User: The target is an AMMECR1 domain-containing protein: MTLSPDQKKRLLEIARKSIEEYLATGKRLDFKEDDPQLTSISGAFVTLHKRQELRGCIGNITGEKPLFETIRDMAIASATGDPRFPAVTKEEFKEIDIEISVLTPLKRITGIDEFQLGIHGVLVKSGWNQGVFLPQVALETGWSKEEFLSQLCAHKAGLSPDAWKDPKTELYIFSALVFSENKP
The starting minibinder is: MKVDPKHIRMIEFDGDKIIFTFLTKKGFEGYEIDYNENPEVRDMTPKEIFDYFKEDFEKKFEFKR

Here is the predicted structure of the unmutated complex.
């Protein structure tokens, strides 16, 4: 999946306007979008930074709603509902930069050769058990590819550490398209 | 050890669930809260949900200082 510069700009605008309106009125804006790329169903995260430091980040891995609605809702959640931070105020929001991560569709793989450590996130699934790691987990931990998969299976999915070796276990990779607002 | 918001590594929605990923002594561990099993959380923010389930997180996981 790719997004044009205009599509990226529109999603950032939706995120910013949604936060501004919510902070002013407590209400969620209803946008109208016909663009197939903005109405596609994708996972997304909205990340807020203040002076290059994390100020809020909430999202989903798999989407249920058109992308523009997900971005609206995740922007508001990141600004006002993240337990790690107080709610953003109208005055503070002037100092905040918005970053959006749009997740590519999950691609099922049959072996780990396609999994590129540091580039892909992985979702593992077996029956009702599943778990996911985002791409940055590898960078934060320094884990090898095999350790990454074993940790995902054991500690996120509730499977044996070796479950990723079982051909009945479903492995999916994805990546993220990341873009942010221009800073003054 | 008591849970602190700084132990949170990821917060995500997935269908009728919210999932917290914590950094614990065992590494990255997830806790799922299903809205169908916990209907009272449907109108809560992630911050309110975190506070509501703090004792459950502390019973389930061992957190680093």
């Amino acid at each position: 999946m790719t997004l044009s510069p205009d599509q990226k700009k529109r999603l950032l605008e939706i995120a910013r306007k949604s936060i501004e309106e919510y902070l002013a009125t407590g209400k969620r804006l209803d946008f109208k979008e016909d663009d197939p790329q903005l109405t596609s169903i994708s996972g997304a995260f909205v990340t807020l930074h203040k002076r290059q430091e994390l100020r809020g980040c909430i999202g989903n891995i798999t989407g249920e709603k058109p992308l523009f609605e997900t971005i609206r809702d995740m922007a508001i959640a990141s600004a006002t509902g993240d337990p790690r931070f107080p709610a953003v105020t109208k005055e503070e929001f002037k100092e905040i930069d918005i970053e959006i991560s749009v997740l590519t569709p999950l691609k099922r793989i049959t072996g780990i050769d396609e999994f590129q450590l540091g580039i892909h996130g992985v979702l593992v699934k077996s029956g009702w058990n599943q778990g996911v790691f985002l791409p940055q987990v590898a960078l934060e931990t320094g884990w090898s590819k095999e350790e990454f998969l074993s940790q995902l299976c054991a500690h996120k999915a509730g499977l044996s550490p070796d479950a990723w070796k079982d051909p009945k276990t479903e492995l999916y990779i994805f990546s993220a398209l990341v873009f942010s607002e221009n800073k003054p | 050890m008591k849970v602190d918001p700084k132990h949170i590594r990821m917060i995500e929605f997935d269908g009728d669930k919210i999932i917290f990923t914590f950094l614990t002594k065992k590494g990255f561990e997830g806790y799922e809260i299903d809205y169908n099993e916990n209907p009272e959380v449907r109108d809560m923010t992630p911050k309110e949900i975190f506070d509501y389930f703090k004792e459950d997180f502390e019973k389930k996981f061992e957190f680093k200082r």
Where do they meet?

Model: The binder's first strand pairs with the target backbone at G59 and covers target F45, I58 and I61. Its opening loop and second helix gather around target G81, P83 and R84, while its third strand reaches target F133, V137 and H155. All structures and binding outcomes here are computed, not measured, and may be mistaken.

User: The first step is F13->Q, T21->Y and F28->N. Binder F13 rests on target I58 and M74, T21 hydrogen-bonds to target K156, and F28 covers target F133, V137 and T141. Is binding enhanced?

Model: No, it is predicted to be greatly diminished. Q13 makes only backbone hydrogen bonds, Y21 has no steady partner, and N28 just grazes target H155. Stripping two hydrophobic patches of their rings probably hurts, though the three effects cannot be separated.

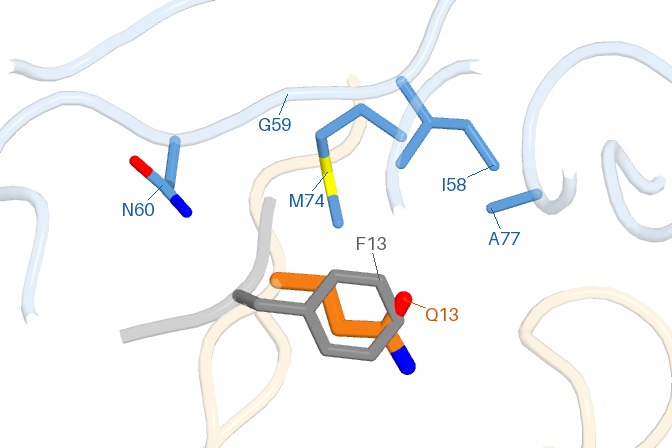
F13->Q near target I58, G59 and M74, with the old side chain gray, the new one orange and target residues blue. In every panel, a dashed line is a polar contact in that particular model; some don't hold up in repeat predictions, and the text doesn't count them.

User: In the second helix, P46 sits against target I58 and G81, while K47 bonds to the backbone of target G81 and touches P83. How would you classify P46->Q with K47->S?

Model: Strongly affinity-reducing, by prediction. S47 keeps both partners, but Q46 only brushes the surface. The compact, nonpolar proline may fit there better than a flexible amide.

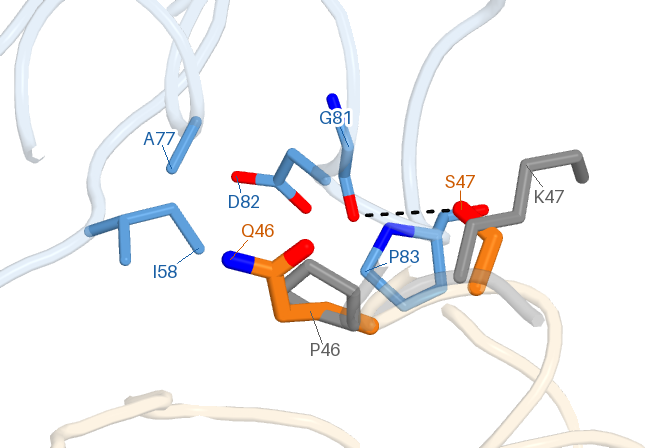
P46->Q and K47->S beside target I58, G81 and P83.

User: Tell me whether G15->K, K26->S and K47->W affect binding. G15's backbone bonds to target E64, K26 leans on target H155, and K47 meets target G81 and P83.

Model: They seem to: predicted binding weakens sharply. K15 lies against target E64 without the hydrogen bond, S26 hardly reaches the target, and W47 keeps the lysine's contacts. The binder's loop changes may be responsible, but none is tested alone.

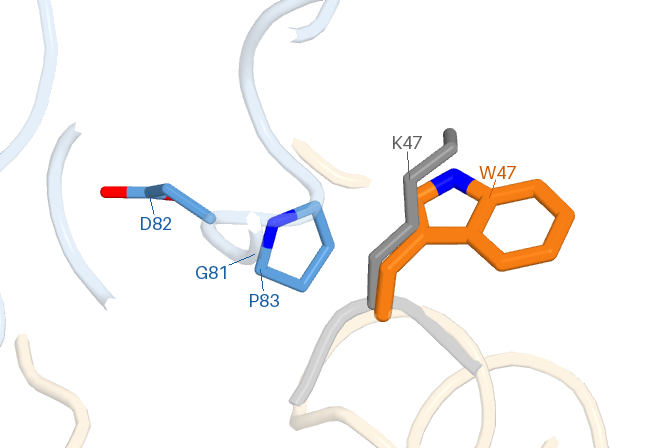
K47->W beside target G81, D82 and P83.

User: Is binding enhanced by F13->Y with P46->Q? Both original residues touch target I58.

Model: No, modelled binding is diminished. Y13 keeps the ring's packing, adds target N60 and gains a backbone bond to target I61, while Q46 again makes only glancing contact. That suggests the loss comes from replacing proline.

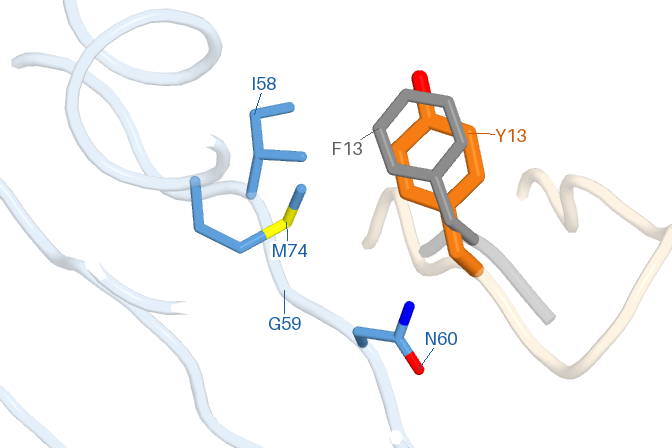
F13->Y among target I58, G59, N60 and M74.

User: Classify E12->T, G15->Y and P46->Y. E12 lies on target F45 and I61, G15 bonds to target E64, and P46 meets target I58 and G81.

Model: Strongly affinity-reducing in the prediction. No reliable bound arrangement emerges, so there are no contacts to explain why.

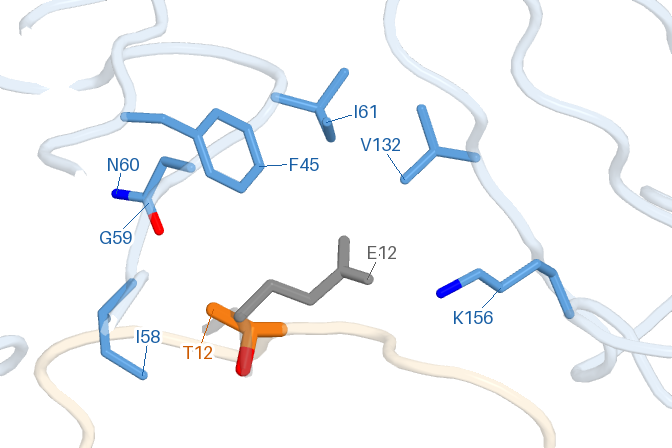
E12->T with target F45, I61 and K156.

User: Tell me whether D14->G with K47->R affects binding. D14 hydrogen-bonds to target T62, and K47 contacts target G81 and P83.

Model: It seems to: predicted binding improves, and this becomes the current lead. G14 makes little contact, but R47 adds hydrogen bonds to the backbone of target T80, D82 and F85. Arginine's broad guanidinium group can reach several carbonyls at once, which plausibly suits this loop, although the glycine may also contribute.

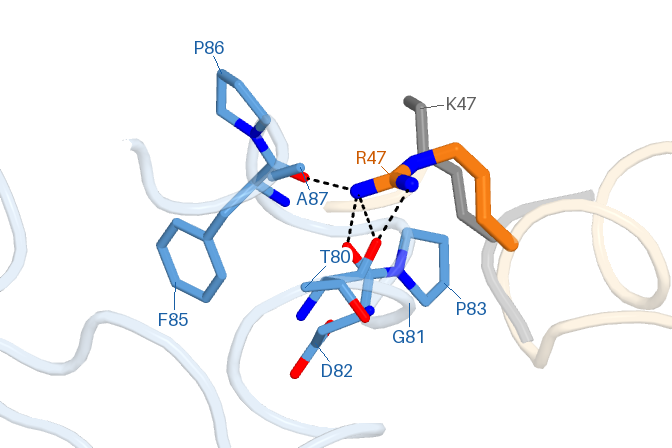
K47->R beside target T80, G81, D82 and F85.

User: On the third strand, E29 rests on target H155 and E32 skims target Q130. Do E29->P and E32->D enhance binding?

Model: No, it is expected to fall below the current lead's. P29 only grazes target K156, D32 has no lasting contact, and binder F28 loses target F133 and V137. Proline may distort the strand that positions that ring.

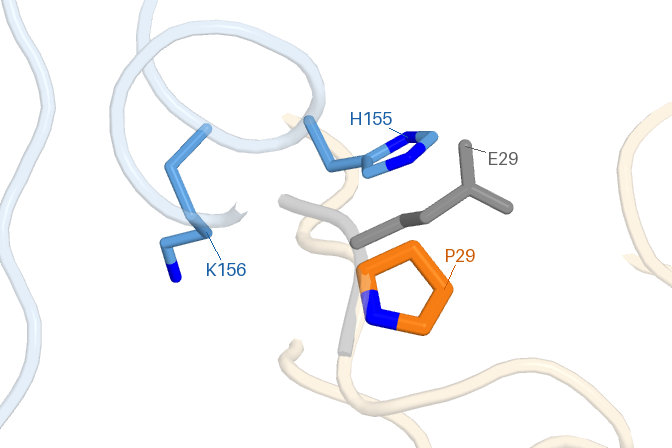
E29->P near target H155 and K156.

User: Classify I8->V, F28->D and R47->V. I8 touches target P83 and R84, F28 covers the patch around target V137, and R47 grips the target loop around D82.

Model: Affinity-reducing, as modelled. V8 loses target P83, D28 leaves the patch, and V47 lacks arginine's extra hydrogen bonds. Each smaller side chain gives something up, and a carboxylate is probably ill suited to that largely nonpolar patch.

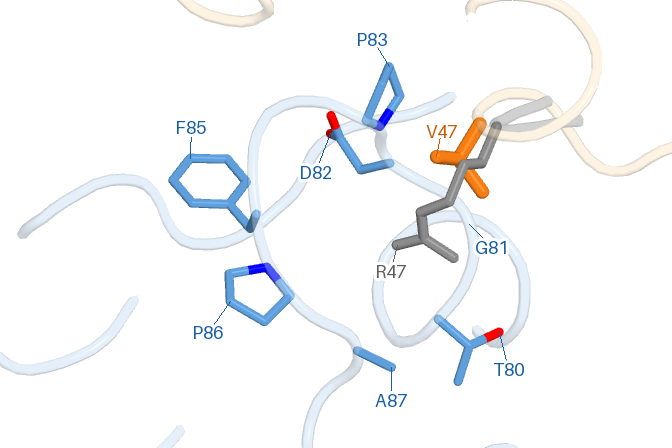
R47->V beside target G81, D82, P83 and F85.

User: Tell me whether R9->S with R47->H affects binding. R9 forms a salt bridge with target E140, and R47 bonds to target T80, D82 and F85.

Model: It appears to: computed binding weakens. S9 merely brushes target R84, and H47 retains only target G81 and P83. Both side chains are probably too short to replace the arginines' polar contacts.

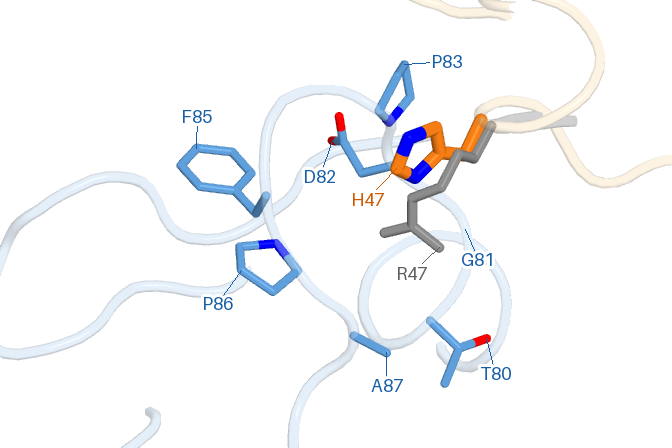
R47->H near target T80, G81, P83 and F85.

User: Is binding enhanced by I11->N, K26->Y and E32->K? I11 nestles against target I58 and P83, K26 touches target H155, and E32 skims target Q130.

Model: No, it is predicted to be much diminished, and the binder cannot be placed with confidence. Putting a polar amide between two nonpolar target residues is one possible cause, but no contacts are available to confirm it.

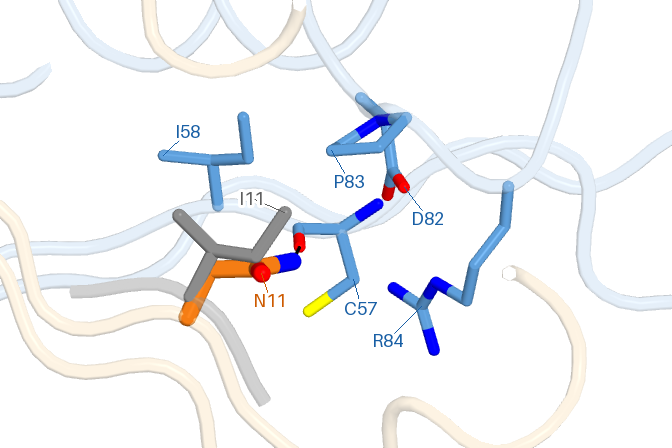
I11->N with target I58, P83 and R84.

User: Classify F13->H with P46->W. In the current lead, F13 lies on target I58, N60 and M74, and P46 on target I58 and G81.

Model: Strongly affinity-reducing, according to the prediction. H13 makes backbone bonds but loses the packing. W46 reaches target I58 and A77, while binder R47 loses its backbone bond to target G81. Histidine may be too polar for its site, and tryptophan bulky enough to shift the helix.

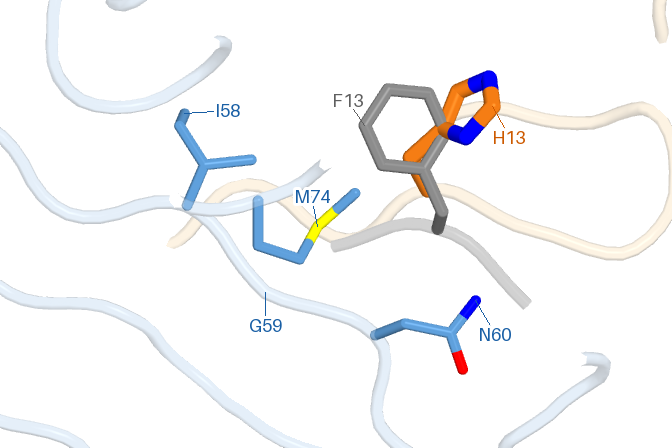
F13->H among target I58, G59, N60 and M74.

User: Tell me whether K17->E, T21->Q and T45->L affect binding. T21 bonds to and rests on target K156, while K17 and T45 only graze target Q130 and G81, respectively.

Model: They seem to: expected binding weakens greatly. The prediction settles on no dependable complex, leaving the cause unexplained.

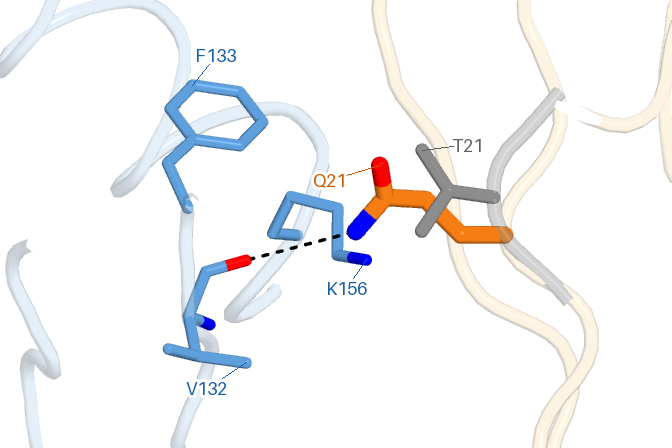
T21->Q with target V132, F133 and K156.

User: Is binding enhanced by P5->I with R47->K? P5 sits on target P83 and R84, and R47 bonds along the same loop's backbone.

Model: No, modelled binding is greatly diminished. I5 touches only target R84, and K47 loses the bonds to target T80, D82 and F85. Positive charge alone seems insufficient at binder position 47, though losing P5 may matter too.

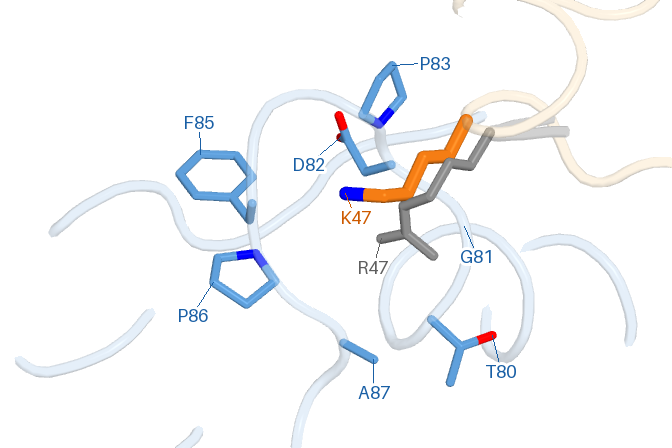
R47->K beside target T80, D82, P83 and F85.

User: Classify E12->Y with F13->Y. E12 now touches target I61, and F13 covers target I58, N60 and M74.

Model: Affinity-enhancing by prediction, so both substitutions enter the current lead. Y12 spans target F45 and I61, and Y13 keeps its packing while adding a backbone bond to target I61. That bond also appeared when Y13 accompanied Q46, so tyrosine may favor longer strand pairing, even though that earlier combination lost ground.

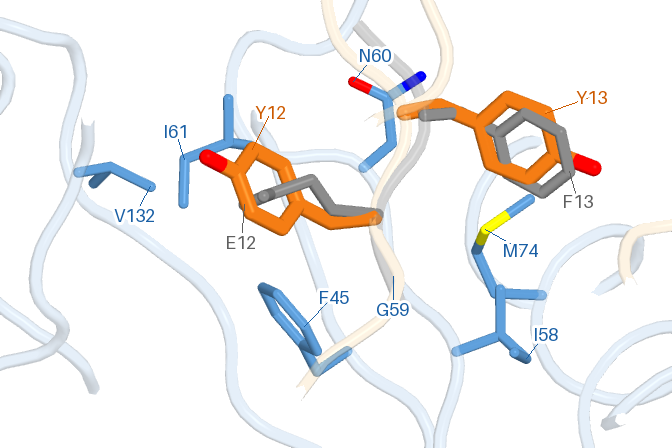
E12->Y and F13->Y near target F45, I58, I61 and M74.

User: Tell me whether R9->Y, Y12->E and G14->L affect binding. R9 pairs with target E140 and bonds through its backbone to target R84, Y12 covers target F45 and I61, and G14 hardly touches anything.

Model: They seem to: predicted binding improves, making this the current lead. Y9 keeps the backbone bond, lies against target V137 and E140, and hydrogen-bonds to the latter. E12 retains the packing and forms a salt bridge with target K156, while L14 reaches target I61 and L123. Wider nonpolar coverage with polar partners still satisfied is the likely reason, though no single substitution can be credited.

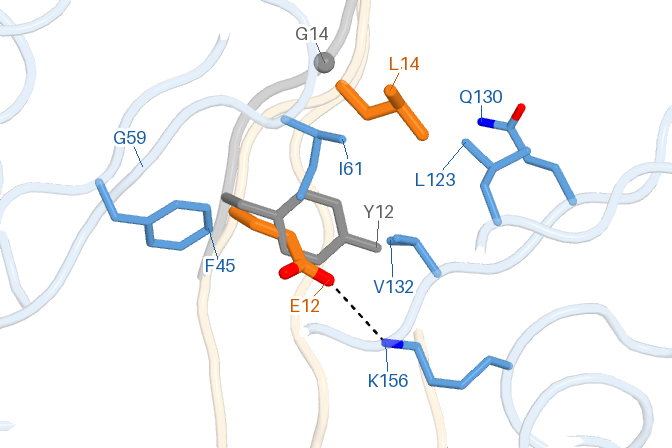
Y12->E and G14->L near target F45, I61, L123 and K156.

User: Which design is best overall?

Model: That last one, which carries R9->Y, F13->Y, D14->L and K47->R relative to the start. It is predicted to bind far better than the starting design, with a confidently modelled interface: MKVDPKHIYMIEYLGDKIIFTFLTKKGFEGYEIDYNENPEVRDMTPREIFDYFKEDFEKKFEFKR

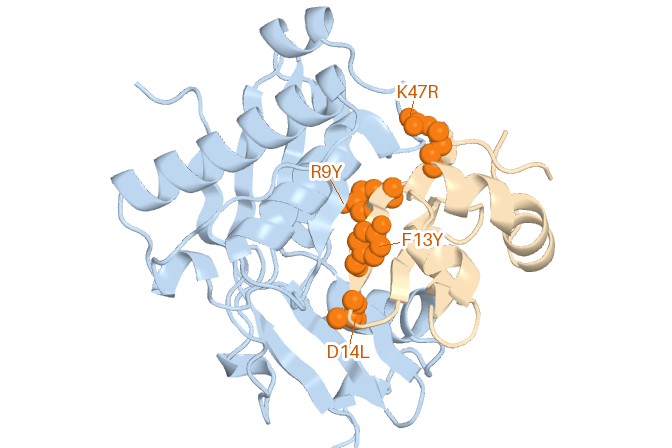
The whole final complex, with the target pale blue, the binder pale orange and side chains that differ from the start as orange spheres.

User: What does this target want from a binder?

Model: The predictions favor a first strand that pairs with target G59 and I61 and covers the nearby nonpolar surface with I11, an aromatic ring at 13 and leucine at 14. Binder Y9 and E12 combine packing with polar bonds to target E140 and K156, and binder T21 also engages that lysine. Elsewhere they favor F28 on the patch around target V137, nonpolar I8 and F50 against target P83, compact P46, and arginine at 47 for the target loop's backbone.

They disfavor variants with glutamine or histidine at binder position 13, small polar residues at 28, larger residues at 46, proline at 29, or a replacement for R47. Since the substitutions always came in groups, each of these preferences remains an inference.